A phenylalanine one residue from the end of the chain marks this site on a putative bacterial pterin-4-alpha-carbinolamine dehydratase, where it meets all three binding loops (CDRs) of the starting nanobody. Every complex here is a computed model, and every outcome a prediction rather than a measurement.

Target sequence: MAQKKCTPCKGGVHPLDSDGIESHLKQLLGWKLQDGALTKTFTFRDYYEITAFVNAVAWIAHREDHHPDITFGYKNCRIVFITHAVKGLTENDFIAAAKVDRIFS

Starting binder: AVQLQASGGGFVQPGGSLRLSCAASGFTRGIWAMGWFRQAPGKEREFVSAIDNLGGRTYYADSVKGRFTISRDNSKNTVYLQMNSLRAEDTATYYCAASHNMVLESVEDADYWGQGTQVTVSS

Co-folded model of the target and the binder:
């Protein structure tokens, strides 16, 4: 999944159904649905590690043209993917999440 | 799914050495820390050592510092625990653990567990 590329989400694209979401979730580690969005919280030892991670995520979002909501504090960083254009989850959300998991692999 | 296979336990005299191995397999790309916990009969599972993916930083419980060394072969997703100067108090079932976060220092931090391997230090 992480080797795939995100594609533009144009009109006529439909969100994944519950079976599609479940199938894609099985290919990820530690991601869950929260309020209909693909969510994972990352924990680091200090603020500088979090900011380095946030910059790496931003670079992935730039390359894939698919952007998460990022909330971070002193030791936690929450990453949230959703495809706003379809008000749901698409394969792009899972592709981007898989790329985030590889930052330190 | 992530699977952790631990090995290397056994019987050893006080002052002896053992080396534990833990190999991770399956979908391991999201694993950012691996380590070891142990549980003696009648006691709670306790942290022993961990190594993370941020430069391979290592962490040890105070009771094992200077005696145990954790290391990792990143190309094979395998961690090792070299246990030297073993004492009777080190007798326990040793569990390999992994986390999708950098911090792995408590039971609650572990996302995945291997089967235990028994270490017995006895005269």
């Amino acid at each position: 999944m992480a080797q795939k590329k995100c594609t533009p989400c144009k009109g006529g694209v439909h969100p994944l159904d519950s079976d599609g979401i479940e199938s894609h979730l099985k290919q990820l580690l530690g991601w869950k649905l929260q309020d209909g969005a693909l969510t994972k919280t990352f924990t680091f030892r200090d603020y500088y590690e979090i900011t380095a991670f946030v910059n790496a995520v931003a670079w992935i979002a730039h390359r894939e043209d698919h952007h998460p909501d990022i909330t971070f504090g002193y030791k936690n960083c929450r990453i949230v993917f959703i495809t706003h254009a379809v008000k749901g989850l698409t394969e792009n959300d899972f592709i981007a999440a898989a790329k985030v998991d590889r930052i330190f692999s | 799914a992530v699977q952790l296979q631990a090995s290397g336990g056994g019987f050893v005299q006080p002052g002896g050495s053992l080396r534990l191995s833990c190999a991770a397999s399956g979908f391991t790309r999201g694993i950012w820390a691996m380590g070891w916990f142990r549980q003696a009969p009648g006691k709670e599972r306790e942290f022993v050592s961990a190594i993370d993916n941020l430069g391979g930083r290592t962490y040890y419980a105070d009771s094992v510092k200077g005696r145990f060394t954790i290391s990792r072969d990143n190309s094979k997703n395998t961690v090792y625990l070299q246990m030297n100067s073993l004492r009777a108090e080190d007798t326990a079932t040793y569990y390999c653990a992994a986390s999708h976060n950098m911090v792995l220092e408590s039971v609650e931090d572990a996302d995945y567990w291997g089967q235990g391997t028994q270490v017995t230090v006895s005269s």

Numbering runs sequentially along each chain and follows no antibody scheme. Each candidate is compared with its parent, the best design so far, and a mutation is carried forward only where stated.

Q: The binder's Gly30, in CDR1, only grazes target Leu29, Asp101 and Ser105. What happens with arginine in place of Gly30?

A: The predicted effect is strongly negative, and the candidate has no reliable docked arrangement. Glycine needs little room and allows unusual backbone angles, so a long side chain may crowd the site or distort the loop.

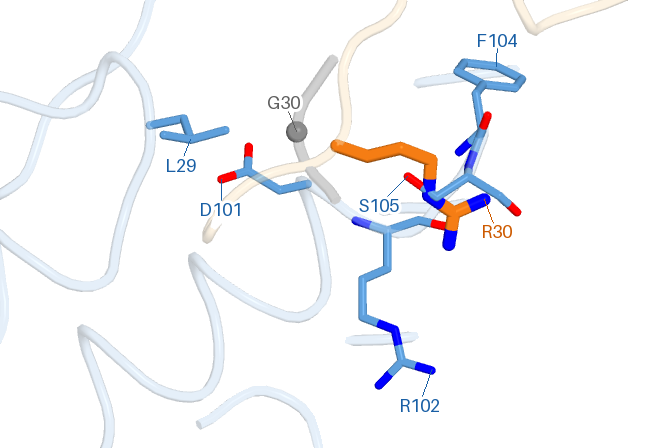
Arginine (orange) in place of Gly30 (gray), laid onto the parent's pose, with target Leu29, Asp101, Arg102, Phe104 and Ser105 in blue. Only one of the repeated predictions is pictured each time, with dashes for its possible hydrogen bonds; the text follows the consensus of the predictions, so the two can differ.

Q: In CDR3, His100 rests against target Gly30 and Lys40. How does tryptophan in place of His100 fare?

A: It scores about level with the parent, which stays. Tryptophan touches the same two residues, suggesting that a larger ring fits here but finds nothing more to hold.

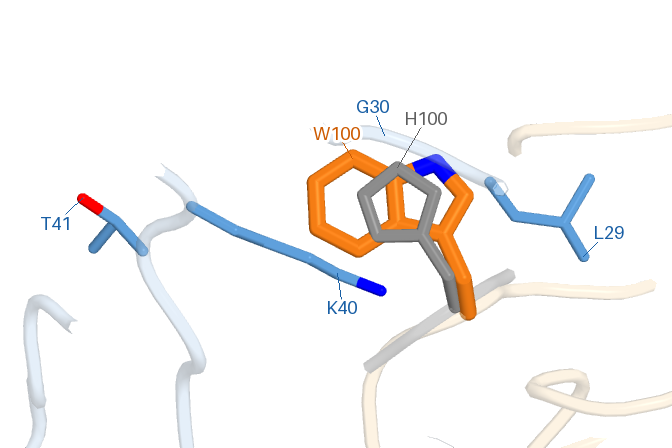
Tryptophan in place of His100, beside target Leu29, Gly30, Lys40 and Thr41.

Q: Leu54 of CDR2 lies against target Glu49 and Phe104. What does phenylalanine in place of Leu54 do?

A: The prediction is essentially unchanged, and leucine remains. The ring keeps both partners, so either hydrophobic side chain seems able to cover this patch.

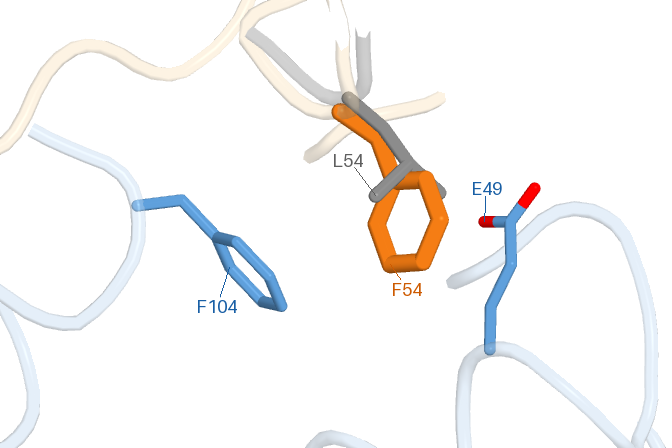
Phenylalanine in place of Leu54, with target Glu49 and Phe104.

Q: Glu105 of CDR3 forms a salt bridge with target Arg45. What follows from isoleucine in place of Glu105?

A: The candidate comes out far behind in the prediction, and its position on the target becomes uncertain. Isoleucine cannot pair with arginine's positive charge, and losing that pairing is the likely cost.

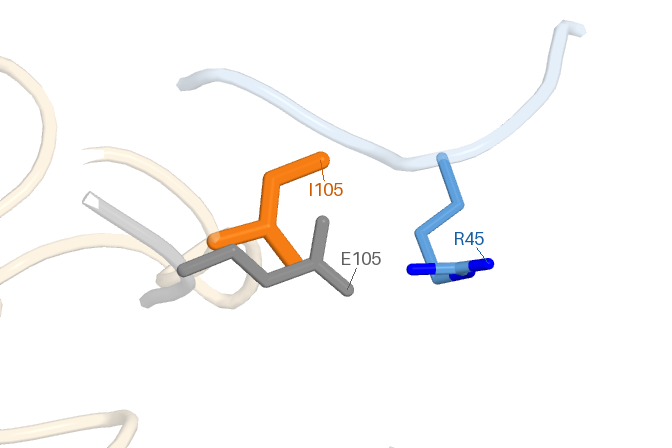
Isoleucine in place of Glu105, near target Arg45.

Q: Arg57 of CDR2 makes a salt bridge with target Glu49 but sits near the like charge of target Arg45. What about tyrosine in place of Arg57?

A: This scores far below the parent, with no dependable model of the complex. Tyrosine removes both the repulsion and the attraction, and the result suggests that the salt bridge matters more. The rigid ring may also fit poorly.

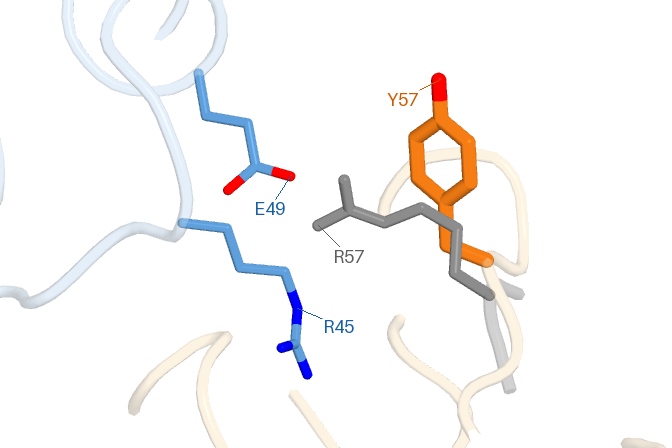
Tyrosine in place of Arg57, with target Arg45 and Glu49.

Q: Asp52 of CDR2 makes only glancing contact with target Arg45. How does tryptophan in place of Asp52 compare?

A: The predicted effect is large and negative, and no clear binding arrangement emerges. So faint a contact does not explain this. The bulky ring might disturb neighboring loop residues, or the acid might help offset the positive charges nearby.

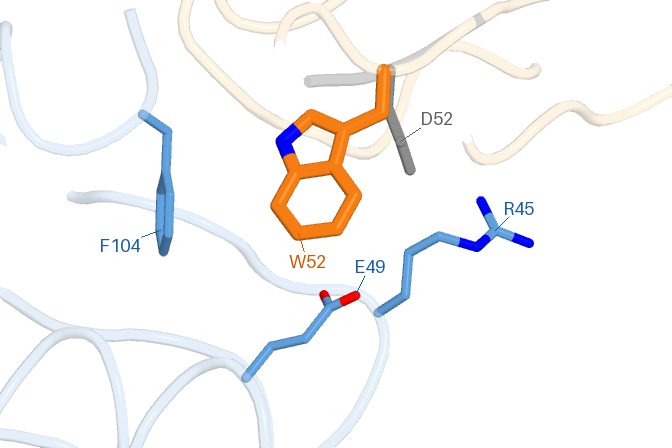
Tryptophan in place of Asp52, near target Arg45, Glu49 and Phe104.

Q: Arg29 of CDR1 just brushes target Arg102. What is the effect of serine in place of Arg29?

A: The modelled interface improves, and this candidate becomes the parent. Serine settles against target Arg102. Two arginines repel each other, so a small neutral residue plausibly lets the loop approach this helix more comfortably.

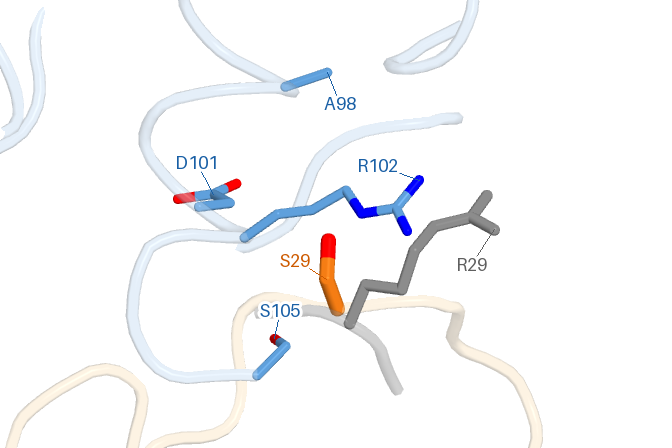
Serine in place of Arg29, with target Ala98, Asp101, Arg102 and Ser105.

Q: Asn101 of CDR3 contacts target Phe42 and Thr43 and hydrogen-bonds to the latter's backbone. What comes of leucine in place of Asn101?

A: The candidate scores far below its parent and cannot be placed on the target with confidence. Leucine is close to asparagine in size, but its side chain makes no hydrogen bonds. It probably leaves a polar backbone group on the target strand without a partner.

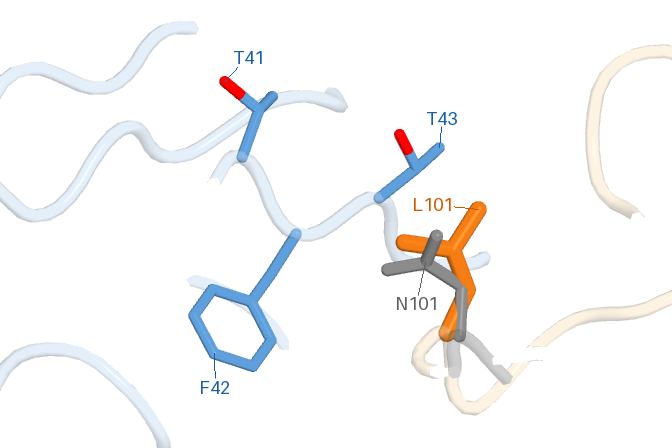
Leucine in place of Asn101, along target Thr41, Phe42 and Thr43.

Q: Trp32 of CDR1 nestles among target Phe42, Phe44, Phe53, Asp101 and Phe104, with a hydrogen bond to the backbone of that aspartate. How does phenylalanine in place of Trp32 do?

A: It falls far behind in the prediction, leaving no trustworthy pose. Phenylalanine is aromatic too, but it is smaller and lacks the ring NH. The pocket appears to need tryptophan's bulk, its hydrogen bond, or both.

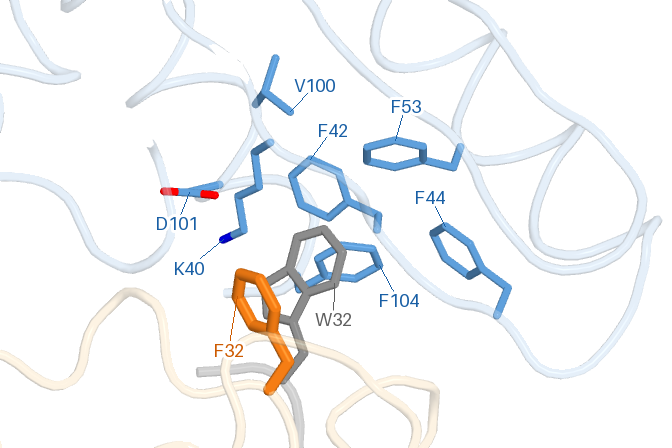
Phenylalanine in place of Trp32, among target Phe42, Phe44, Phe53, Asp101 and Phe104.

Q: In the current parent, the binder's His100 touches target Leu29, Gly30 and Lys40. What happens with threonine in place of His100?

A: The predicted effect is positive, and the mutation is kept alongside Ser29. Threonine lies against target Leu29 and gains a backbone hydrogen bond with target Lys40, while the binder's Asn101 adds one to the backbone of target Thr41. A compact, branched residue may let CDR3 line up with the strand more closely than either histidine or tryptophan allows.

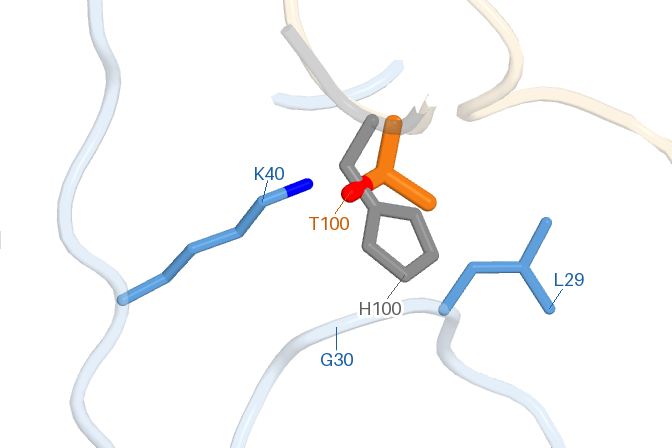
Threonine in place of His100, beside target Leu29, Gly30 and Lys40.

Q: Val103 of CDR3 sits against target Thr43, Phe44 and Arg45. What does glutamate in place of Val103 bring?

A: The modelled interface deteriorates. Glutamate forms a salt bridge with target Lys75 but gives up valine's packing, and the hydrogen bonds from binder Thr100 and Asn101 to target Lys40 and Thr41 disappear. One new charge pair apparently cannot repay a looser fit along the strand.

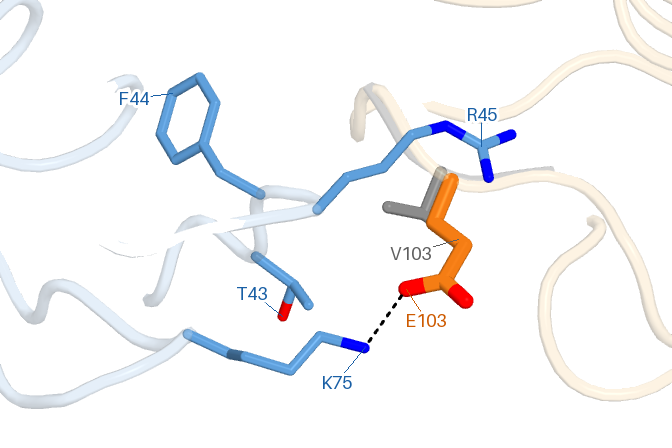
Glutamate in place of Val103, with target Thr43, Phe44, Arg45 and Lys75.

Q: Asn53 of CDR2 leans on target Phe104 and hydrogen-bonds to its backbone. How does histidine in place of Asn53 compare?

A: It scores below the parent. Histidine still touches the phenylalanine, but the hydrogen bond is gone. Although its ring can make such bonds, it probably cannot reproduce the reach and angle of the amide here.

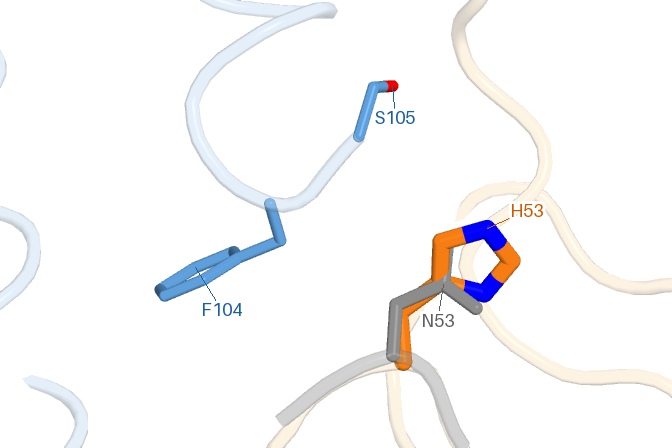
Histidine in place of Asn53, next to target Phe104 and Ser105.

Q: The binder's Gly30 now lightly contacts target Leu29, Lys40 and Asp101. What results from aspartate in place of Gly30?

A: The modelled interface deteriorates sharply. The new side chain presses on target Leu29 and Asp101, bringing two negative charges together. Binder Tyr112 gains contact with that leucine while Val2 and Ile31 lose it, and binder Thr100 loses its bond to target Lys40. Repulsion may contribute, but since arginine also fares badly, limited room or a need for glycine's flexibility is the likelier common cause.

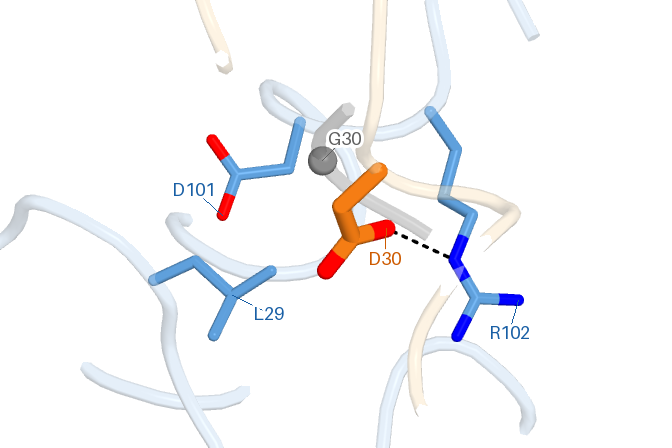
Aspartate in place of Gly30, near target Leu29, Asp101 and Arg102.

Q: The binder's Trp32 touches four target phenylalanines and bonds to the backbone of target Asp101. What about leucine in place of Trp32?

A: The predicted effect is heavily negative. Leucine reaches only target Phe42 and Phe104 and makes no hydrogen bond. Binder Asn53 loses its bond to target Phe104, and binder Leu54 its contact there, although binder Phe27 and Thr100 pick up target Gln27 and Gly30, respectively. An underfilled pocket seems to unsettle CDR2 as well.

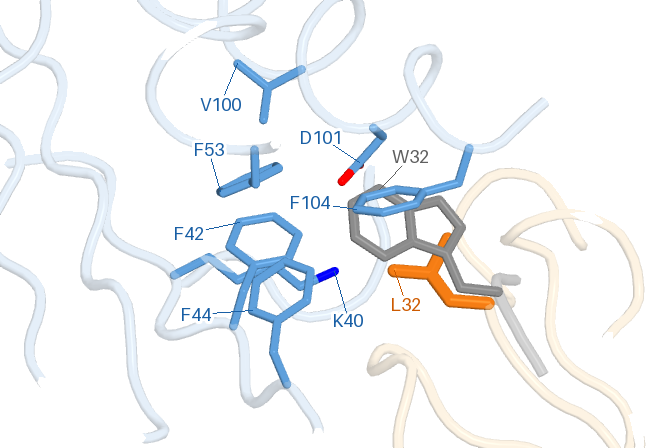
Leucine in place of Trp32, among target Phe42, Phe44, Phe53, Asp101 and Phe104.

Q: The binder's Arg57 pairs with target Glu49, close to target Arg45. What does reversing the charge, with glutamate in place of Arg57, do?

A: The candidate comes out behind in the prediction. Glutamate finds no lasting partner, and binder Glu105 stops packing against target Arg45. As with tyrosine, the missing salt bridge to target Glu49 is the probable cost, though the contacts do not explain why tyrosine fares worse.

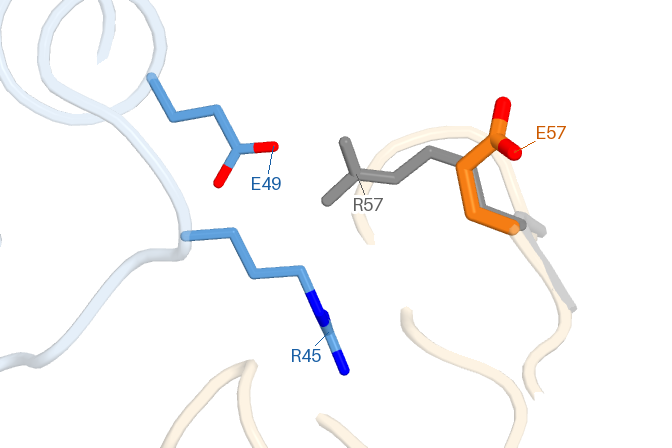
Glutamate in place of Arg57, with target Arg45 and Glu49.

Q: The binder's Asn101 now hydrogen-bonds to the backbone of target Thr41 and Thr43 and rests on target Phe42 and Thr43. How does serine in place of Asn101 fare?

A: It scores above the parent and is carried forward. Serine keeps the Phe42 contact and the bond to Thr43, though not the one to Thr41, and binder Met102 gains a backbone-to-backbone hydrogen bond with target Thr43. The shorter side chain may draw the two chains together while retaining the polarity that leucine lacks.

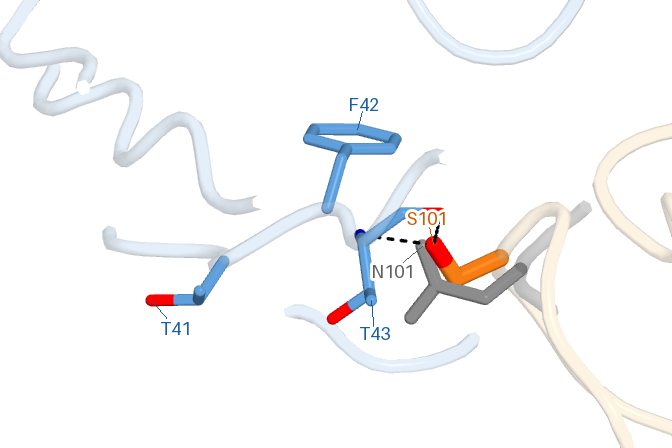
Serine in place of Asn101, along target Thr41, Phe42 and Thr43.

The best design of the series has serine in place of Arg29, threonine in place of His100 and serine in place of Asn101. It comes out far ahead of the start in the prediction, with a confidently modelled interface.

Final binder: AVQLQASGGGFVQPGGSLRLSCAASGFTSGIWAMGWFRQAPGKEREFVSAIDNLGGRTYYADSVKGRFTISRDNSKNTVYLQMNSLRAEDTATYYCAASTSMVLESVEDADYWGQGTQVTVSS

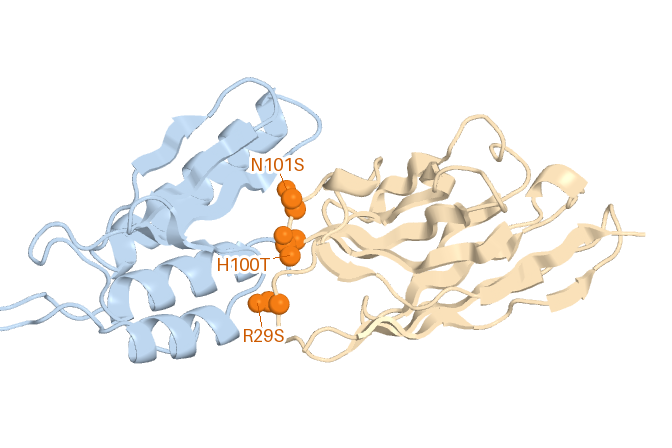
The whole final complex, with the target pale blue, the binder pale orange and the side chains that differ from the start as orange spheres.

Against this target, the predictions favor a binder anchored by Trp32, which fills the phenylalanine cluster and bonds to the target backbone. Around target Phe104, they favor the binder's Asn53 for its hydrogen bond and accept either leucine or phenylalanine at binder position 54. Along the target strand from Lys40 to Thr43, they prefer small polar residues, Thr100 and Ser101 in the binder, followed by hydrophobic packing from Met102 (never varied here) and Val103. Two charge pairs complete the interface: binder Glu105 with target Arg45, and binder Arg57 with target Glu49. In CDR1, a small neutral residue is preferred at 29 and glycine at 30.

The binder changes that the predictions disfavor are a smaller anchor at 32, a charged side chain at 30, great bulk at 52, histidine at 53, a nonpolar residue at 101, an acid at 103 and the loss of either salt bridge.